Biochemist: Which surface of the target, a bacterial DinB-like domain-containing protein, does this nanobody cover?

The target sequence is: MLEPAVVTPAGLTIARPEPGEYAPYYEGYISLITGCDILATLDGQRRQMMLLLSGRDESDGDIRYAPDKWSAKEVLGHVCDAERIFAYRALRISRGDRTPIEGFEQDDYVKNGPFARAPLAEIIEDYIAVRRATLTLLRNLDEEAWARRGVANKNEITVRALAYIIAGHELHHRRILEGKYFSRR

The starting nanobody is: EVQLVESGGGLVQPGGSLTLSCAASGFTVSSYFMAWYRQAPGKKRELVAYISIGGYTDYMDSVKGRFTISRDNAKNSVYLQMNSLRAEDTAVYYCAKLNFNYSKSSSDRYNYWGQGTLVTVSS

Modelled complex:
């Protein structure tokens, strides 16, 4: 029996990605997402991130839980960068573009990015904007587009797998922010 | 120096409407994320709605579609329009300046919350 899939506003059913729709590396992110409505999950994550961040101040953004770890601002900035890249892959693949897409070096992006010097509020504003753009990209896709397969970072991946990866990658980092950066009573 | 003064609460029937106001002094509302929280009897204070520096708004699921947050930069004020009110909306409503832009002593933290305004939804 097929599990009921998430229904979009147009009645479209979006199934969870199967193994083989993404590199095994991404299983750690996708498995964190237990809900059946990926668009609702992505939308609700904005509120969950705001709940985590609403009690923090600028100096909390500078916290590193170990000397060689990113600051909290750099983690949030990385979440924004990664979402832009995953959404860019989803855009191209959803349009049937089968050209292989290169990977990226996340440590270099954080190192060369503005996150350490930017106000925390500016990074949060960027997070809000990025997620809104992702949602408007995804919610208008048809069933064929959601299932399209392409190549990114030398691995086959589907558009729906990318949506789950965006959600799981954020949840992974939000739990680290909560548990390791902001857990001081 | 920083003060937030809520007003506009009162008794209203189910299905009714109410506009809450938050007058701010000591800072510019458009330079910060601003929010409304509420606290019902016996419950924890919960976020209701917020408006970002860029003017983006969002709402908790329980009020989405019924409540609208806005700000008036000329009056340095934030508003919460509450429509289709329900008994479960009964609470003390608080205006807040969100702390992730700015950090001060614990006494200044209380100045970032208003005293609250009571909304009672009852026939």
């Amino acid at each position: 029996m097929l599990e009921p899939a998430v229904v979009t506003p147009a009645g479209l059913t979006i199934a969870r990605p199967e193994p083989g729709e993404y590199a095994p590396y991404y299983e750690g992110y996708i498995s964190l997402i237990t809900g059946c409505d990926i668009l609702a999950t992505l939308d609700g994550q904005r509120r969950q991130m705001m709940l985590l961040l609403s009690g923090r101040d600028e100096s909390d953004g500078d916290i590193r839980y170990a000397p060689d770890k990113w600051s909290a601002k750099e983690v949030l900035g990385h979440v924004c960068d990664a979402e832009r890249i995953f959404a860019y892959r989803a855009l191209r693949i959803s349009r049937g573009d089968r050209t292989p897409i290169e990977g990226f070096e996340q440590d270099d992006y954080v190192k060369n990015g503005p996150f350490a010097r930017a106000p925390l509020a500016e990074i949060i504003e960027d997070y809000i904007a990025v997620r809104r753009a992702t949602l408007t990209l995804l919610r208008n896709l048809d069933e064929e587009a959601w299932a399209r397969r392409g190549v990114a970072n030398k691995n086959e991946i589907t558009v729906r797998a990318l949506a789950y990866i965006i959600a799981g990658h954020e949840l992974h980092h939000r739990r680290i922010l909560e548990g390791k950066y902001f857990s001081r009573r | 120096e920083v003060q937030l003064v809520e007003s506009g609460g009162g008794l209203v029937q189910p299905g009714g409407s109410l506009t809450l106001s938050c007058a701010a002094s000591g800072f510019t509302v458009s330079s910060y994320f601003m929010a409304w929280y509420r606290q019902a009897p016996g419950k924890k204070r919960e976020l209701v709605a917020y408006i970002s520096i860029g003017g983006y708004t969002d709402y908790m699921d329980s009020v989405k579609g019924r409540f609208t947050i806005s700000r008036d930069n000329a009056k340095n004020s934030v508003y919460l329009q509450m429509n289709s009110l329900r008994a479960e909306d009964t609470a003390v409503y608080y205006c807040a300046k969100l702390n992730f832009n700015y950090s001060k002593s614990s006494s200044d933290r209380y100045n970032y919350w208003g005293q609250g305004t009571l909304v009672t939804v009852s026939s």

Structural biologist: A mostly helical face. Numbering each chain sequentially, without an antibody scheme, the target offers a hydrophobic patch around Met50, Ala121, Ile124 and Ile128, bordered by charged residues such as Arg46, Arg47 and Glu125. The binder covers the patch with Phe33 in CDR1 and Phe100 in CDR3, while CDR2 and the framework meet the charges. All structures and binding effects we discuss are computed predictions, not experimental findings.

Biochemist: What is your verdict on giving the binder tyrosine in place of Gly54 and glutamine in place of both Tyr56 and Phe100?

Structural biologist: Very unfavourable; predicted binding drops sharply. Binder Tyr56 originally rests on target Ile128 and Arg132, and Phe100 on the hydrophobic patch. The mutant cannot be placed reliably. Polar glutamines may cover those surfaces poorly, but no single edit can be blamed.

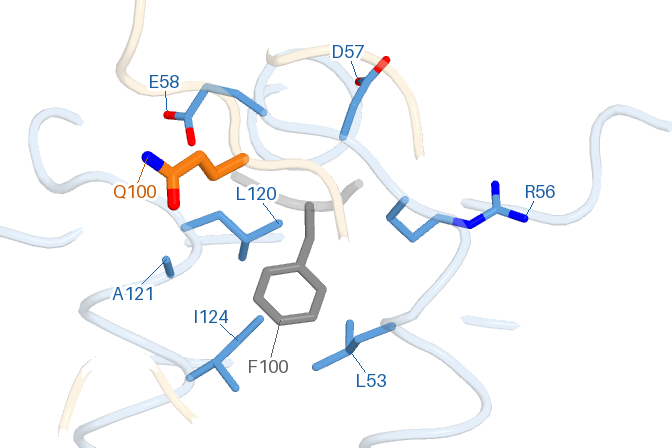
Glutamine in place of Phe100, overlaid on the earlier pose near target Leu120, Ala121 and Ile124, with the old side chain gray, the new orange and target residues blue. Each close-up shows one of several predicted models, with close polar atoms joined by dashes; some don't hold up in repeat predictions, and the text doesn't count them.

Biochemist: With only tyrosine in place of Gly54, is binding tightened or loosened?

Structural biologist: Tightened, by the look of the prediction. This CDR2 glycine offers just a backbone hydrogen bond to target Glu125. Tyrosine keeps it, lies against Glu125 and hydrogen-bonds to target Glu122, apparently using vacant space. This becomes the parent sequence, the best so far, on which edits build.

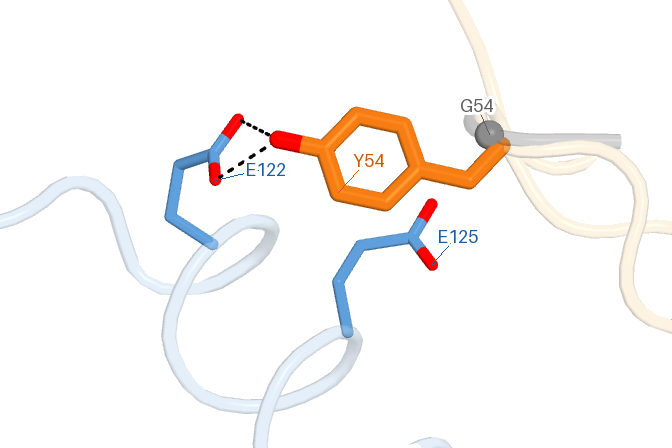
Tyrosine in place of Gly54, beside target Glu122 and Glu125.

Biochemist: True or false: arginine in place of both Ile53 and Tyr110, with histidine in place of Leu98, costs binding.

Structural biologist: True, much of the predicted binding is lost. In the parent sequence, Ile53 makes a backbone hydrogen bond to target Glu125, Leu98 grazes target Ser54, and Tyr110 has no lasting contact. No dependable pose emerges, so the cause stays open.

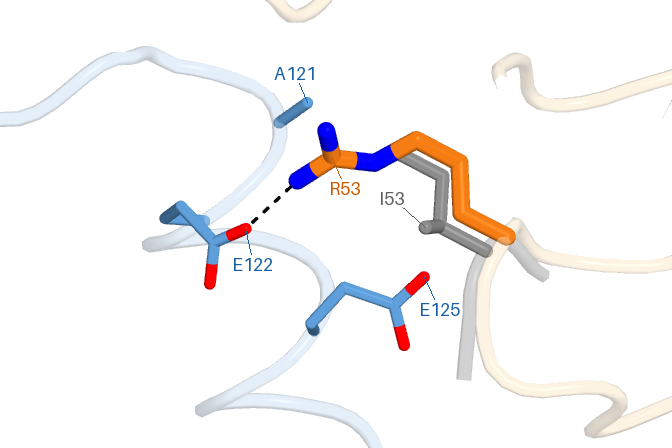
Arginine in place of Ile53, near target Ala121, Glu122 and Glu125.

Biochemist: What is the expected effect of asparagine in place of Ile53 alone?

Structural biologist: It is expected to diminish binding greatly, leaving no convincing pose. Asparagine could in principle keep the backbone bond to target Glu125, so that contact does not explain it. Perhaps a hydrophobic side chain here supports the shape of CDR2.

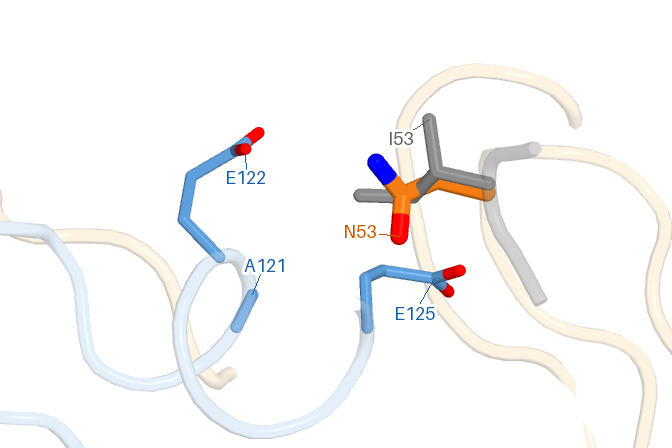
Asparagine in place of Ile53, near target Ala121, Glu122 and Glu125.

Biochemist: How do you judge tryptophan in place of Asp58, asparagine in place of Leu98 and arginine in place of Phe100?

Structural biologist: Unfavourable; computed binding falls steeply, and the placement is uncertain. Binder Asp58 can no longer form its salt bridge with target Arg47, and a charge replaces the ring covering the hydrophobic patch. Either could hurt, as could changing Leu98.

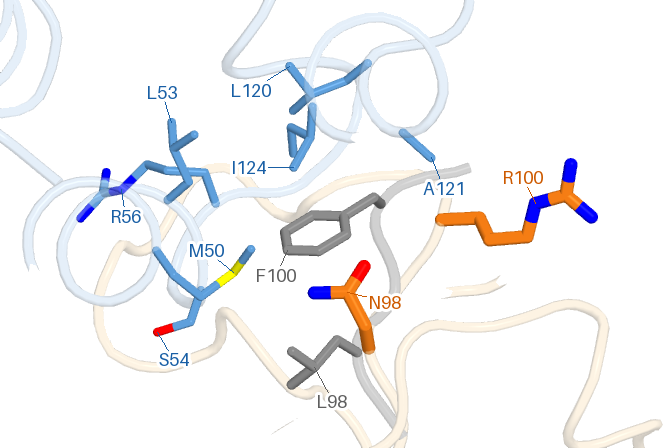
Arginine in place of Phe100 and asparagine in place of Leu98, overlaid on the earlier pose near target Met50, Ser54 and Ile124.

Biochemist: Does leucine in place of Ile53 tighten or loosen binding?

Structural biologist: Seemingly neither, as modelled. Leucine keeps the backbone bond to target Glu125 and also leans against that residue, with small contact changes elsewhere. That fits a need for hydrophobic character here, but the parent sequence keeps isoleucine.

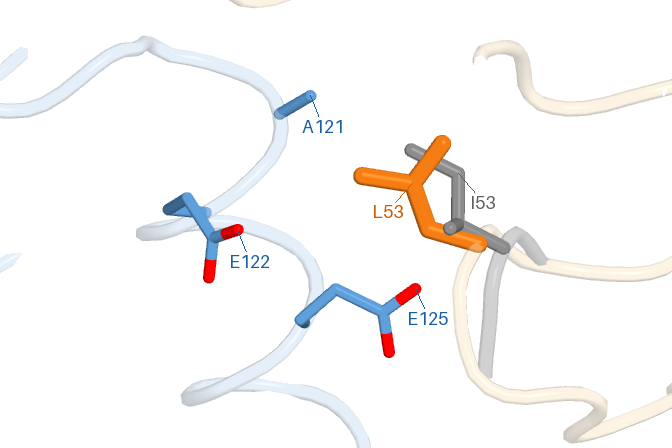
Leucine in place of Ile53, near target Ala121, Glu122 and Glu125.

Biochemist: True or false: binding suffers with phenylalanine in place of Tyr50, tryptophan in place of Asp58 and lysine in place of Arg109.

Structural biologist: True, and the predicted loss is large. Beforehand, binder Tyr50 touches target Met50 and Ile128, and binder Arg109 touches target Asp57; afterwards there is no trustworthy pose. Those two edits are conservative, so I suspect the removal of Asp58's charge, though this mutant cannot establish that.

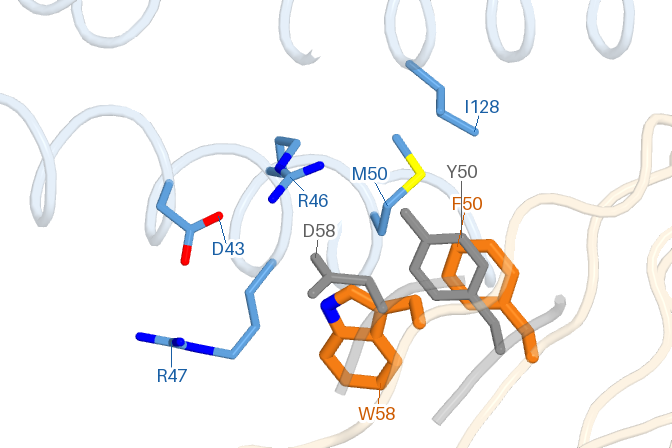
Tryptophan in place of Asp58 and phenylalanine in place of Tyr50, near target Arg46, Arg47 and Met50.

Biochemist: What should I expect from phenylalanine in place of both Ser52 and Tyr54, plus tyrosine in place of Phe100?

Structural biologist: Expect much weaker binding, with no settled pose. The edits remove hydroxyls from binder Ser52 and Tyr54, which hydrogen-bond to target Glu125 and Glu122 respectively, and add one at the hydrophobic patch. Together they plausibly put polarity where it is less useful.

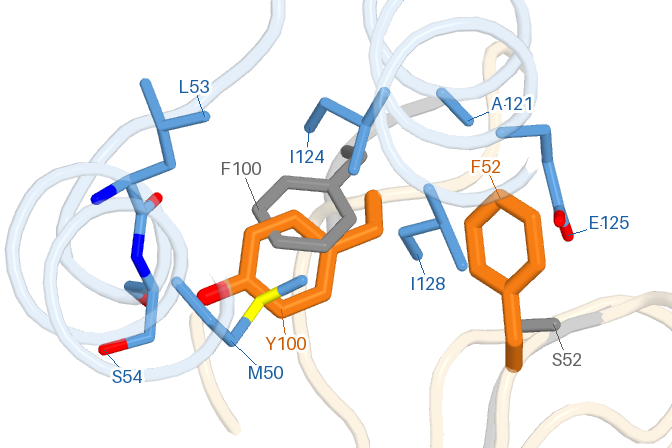
Tyrosine in place of Phe100 and phenylalanine in place of Ser52, overlaid on the earlier pose near target Ala121, Ile124 and Glu125.

Biochemist: Your verdict on tryptophan in place of Leu98?

Structural biologist: Favourable; predicted binding goes up. Leucine only brushes target Ser54, whereas the broad indole sits against it, perhaps filling a gap beside CDR3. Binder Phe100 gains contact with target Asp57 and leaves Met50 and Leu53, while binder Phe33 also leaves Met50. Trp98 joins the parent sequence.

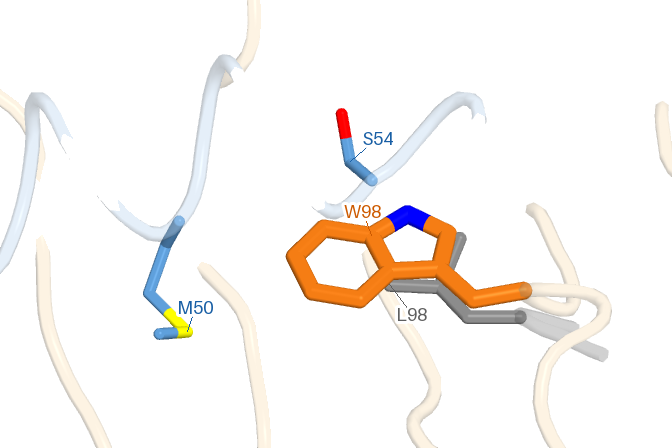
Tryptophan in place of Leu98, beside target Met50 and Ser54.

Biochemist: Is binding tighter or looser with isoleucine in place of Phe100?

Structural biologist: Apparently neither, in the prediction. Isoleucine still touches target Ala121 and Ile124, exchanging target Asp57 and Leu120 for Leu53. Hydrophobic bulk seems sufficient without an aromatic ring. The parent sequence retains Phe100.

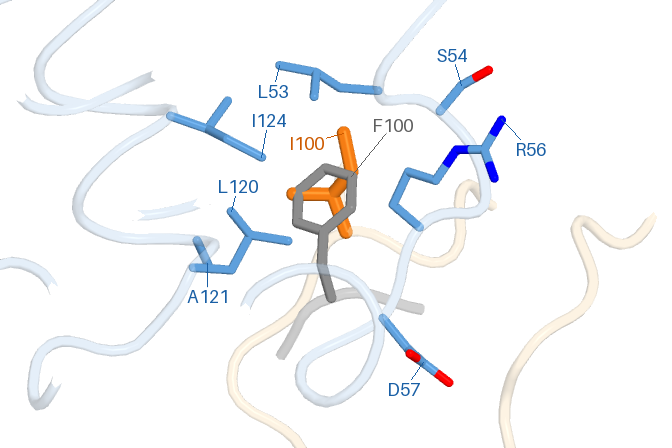
Isoleucine in place of Phe100, near target Leu53, Ala121 and Ile124.

Biochemist: True or false: tryptophan in place of Asp58, by itself, costs binding.

Structural biologist: True, modelled binding is far weaker. This CDR2 aspartate now forms salt bridges with target Arg46 and Arg47, and the mutant finds no reliable pose. A bulky neutral ring cannot balance those charges, which probably explains the loss.

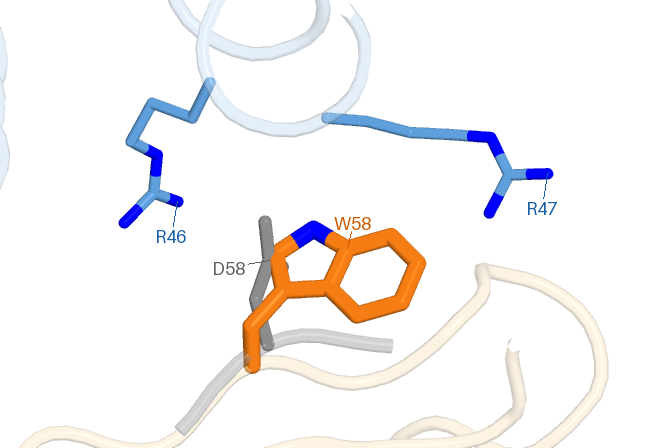
Tryptophan in place of Asp58, beside target Arg46 and Arg47.

Biochemist: What is expected with leucine in place of Phe33, alanine in place of Ile53 and aspartate in place of Ser106?

Structural biologist: Binding is expected to diminish severely. Binder Phe33 normally covers target Ile124, Glu125 and Ile128, while binder Ser106 has no consistent partner. Shrinking two hydrophobic residues may undermine the interface, but without a credible pose that is conjecture.

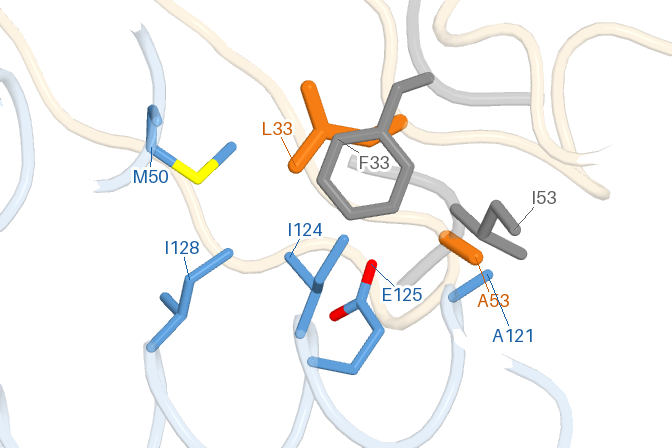
Leucine in place of Phe33 and alanine in place of Ile53, near target Ile124, Glu125 and Ile128.

Biochemist: What verdict goes to tryptophan in place of Tyr56, phenylalanine in place of Tyr102 and arginine in place of Tyr110?

Structural biologist: Favourable; computed binding rises. Binder Tyr102 hardly reaches target Pro119, whereas phenylalanine settles against target Ala121, Glu122 and Glu125. Binder Trp56 keeps the contacts with target Ile128 and Arg132 but drops Ala129, and position 110 still has no stable contact. Better ring packing may be responsible, though the credit cannot be divided. All three enter the parent sequence.

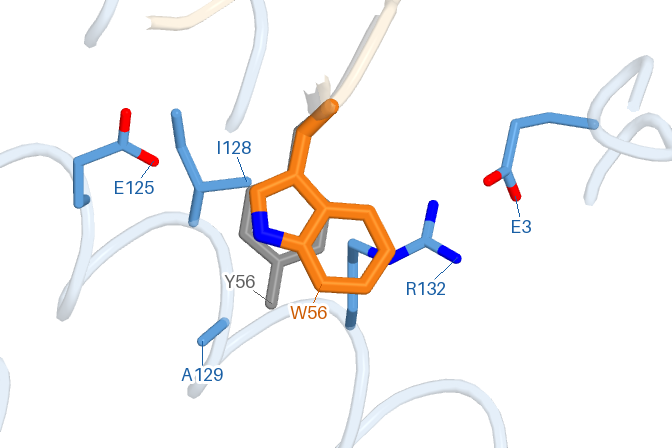
Tryptophan in place of Tyr56, near target Ile128, Ala129 and Arg132.

Biochemist: Does leucine in place of Trp56 tighten binding or loosen it?

Structural biologist: It loosens it, going by the prediction. Leucine still meets target Ile128 and Arg132, and binder Thr57 even gains a backbone hydrogen bond to Arg132. The contacts alone do not explain the loss; a flat ring may cover that surface better.

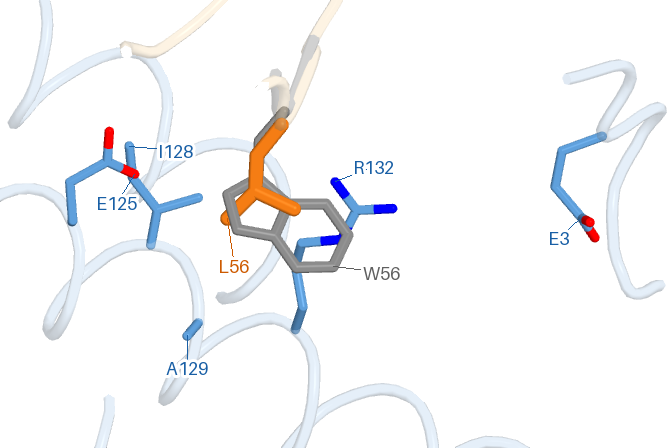
Leucine in place of Trp56, near target Ile128 and Arg132.

Biochemist: True or false: arginine in place of Ile53, tyrosine in place of Trp56 and histidine in place of Trp98 weaken binding.

Structural biologist: True, by a wide predicted margin. Binder Arg53 gains a salt bridge with target Glu122, and His98 reaches target Met50 as well as Ser54, yet binder Phe102 loses target Ala121 and Glu122. Arginine may compete with that ring for space, although its effect is not isolated. A new salt bridge need not mean a net gain.

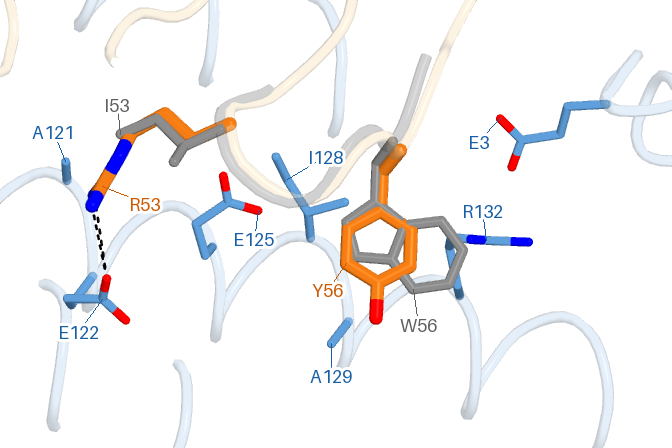
Tyrosine in place of Trp56 and arginine in place of Ile53, near target Glu122, Ile128 and Arg132.

Biochemist: What is the expected effect of restoring leucine in place of Trp98?

Structural biologist: It is expected to diminish binding greatly. Leucine still touches target Ser54; binder Phe33 regains target Met50, and binder Lys104 loses target Glu58. Such modest shifts hardly account for the drop, but both directions of this swap favour tryptophan, possibly because its bulk braces CDR3.

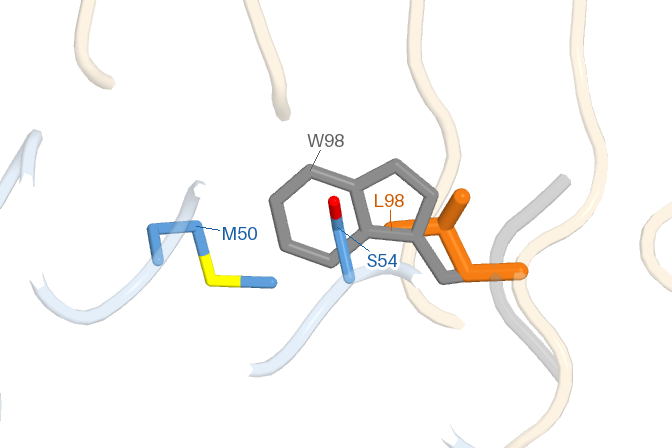
Leucine in place of Trp98, beside target Met50 and Ser54.

Biochemist: How do you rate tryptophan in place of Asp58 in the current parent sequence?

Structural biologist: Very unfavourable; predicted binding plunges. This time the ring does lie against target Arg46 and Arg47, but aspartate's salt bridges are gone, as is the one from binder Asp61 to Arg47. Packing seems a poor substitute for complementary charge here.

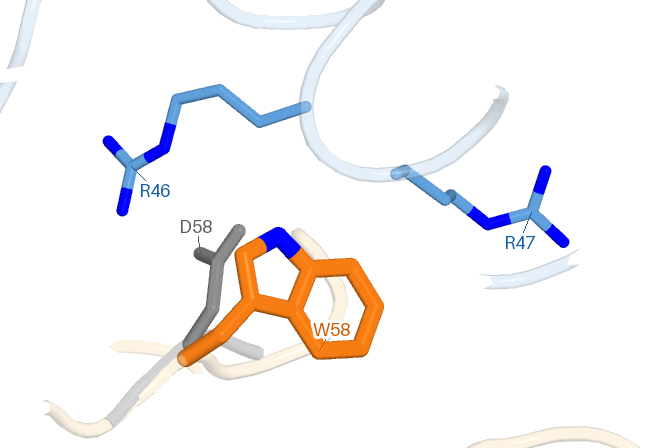
Tryptophan in place of Asp58, with target Arg46 and Arg47.

Biochemist: Tightened or loosened with arginine in place of Asn101, tyrosine in place of Phe102 and glutamine in place of Asn111?

Structural biologist: Loosened, as modelled. The binder's ring at 102 leaves target Ala121, Glu122 and Glu125 for Pro119, while position 101 remains marginal. Binder Gln111 lacks asparagine's hydrogen bond to the backbone of target Ser54, and binder Lys104 loses its bond to the backbone of target Arg117. Any of these could contribute.

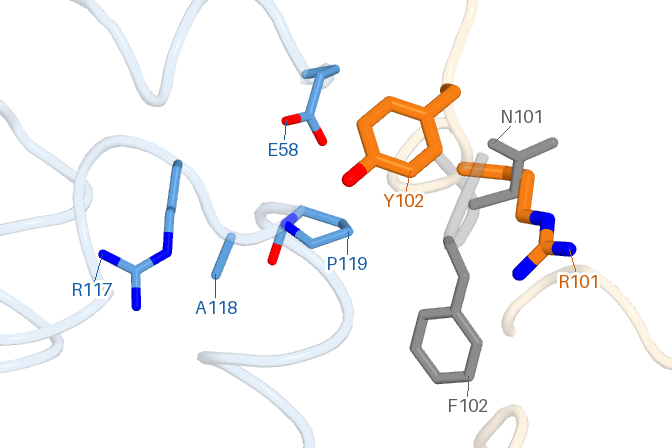
Tyrosine in place of Phe102 and arginine in place of Asn101, with the old binder overlaid on the new pose near target Glu58, Arg117 and Pro119.

Biochemist: Which design is best overall?

Structural biologist: The one carrying Tyr54, Trp56, Trp98, Phe102 and Arg110. It is predicted to bind far better than the start, with a confidently modelled interface.

Its sequence is: EVQLVESGGGLVQPGGSLTLSCAASGFTVSSYFMAWYRQAPGKKRELVAYISIYGWTDYMDSVKGRFTISRDNAKNSVYLQMNSLRAEDTAVYYCAKWNFNFSKSSSDRRNYWGQGTLVTVSS

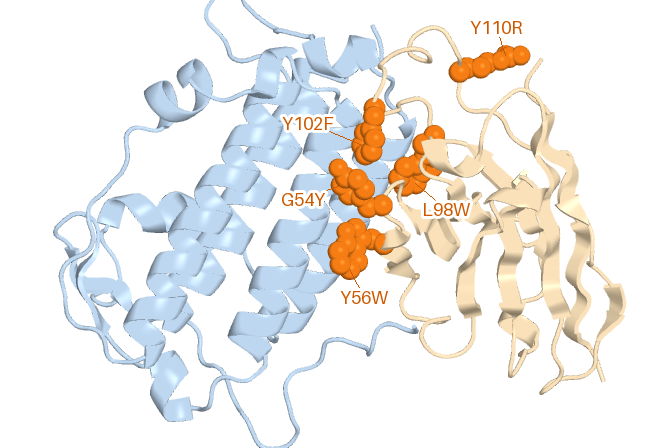
The whole final complex, with the target pale blue, the binder pale orange and side chains that differ from the start as orange spheres.

Biochemist: So what does this target want from a binder?

Structural biologist: The predictions favour hydrophobic cover over target Ala121, Ile124 and Ile128, supplied by binder Phe33, Trp56 and either phenylalanine or isoleucine at 100. Binder Phe102 extends that cover, though its benefit is never isolated, and bulky Trp98 suits the surface at target Ser54.

Around that core, they favour hydrogen-bond donors, binder Ser52 and Tyr54, facing target Glu125 and Glu122, and a negative charge, binder Asp58, facing target Arg46 and Arg47. Binder position 53 suits isoleucine or leucine.

They argue against asparagine at 53, tryptophan at 58 and leucine at 56 or 98. Polar residues at 100 also look risky, although that evidence comes only from combined edits.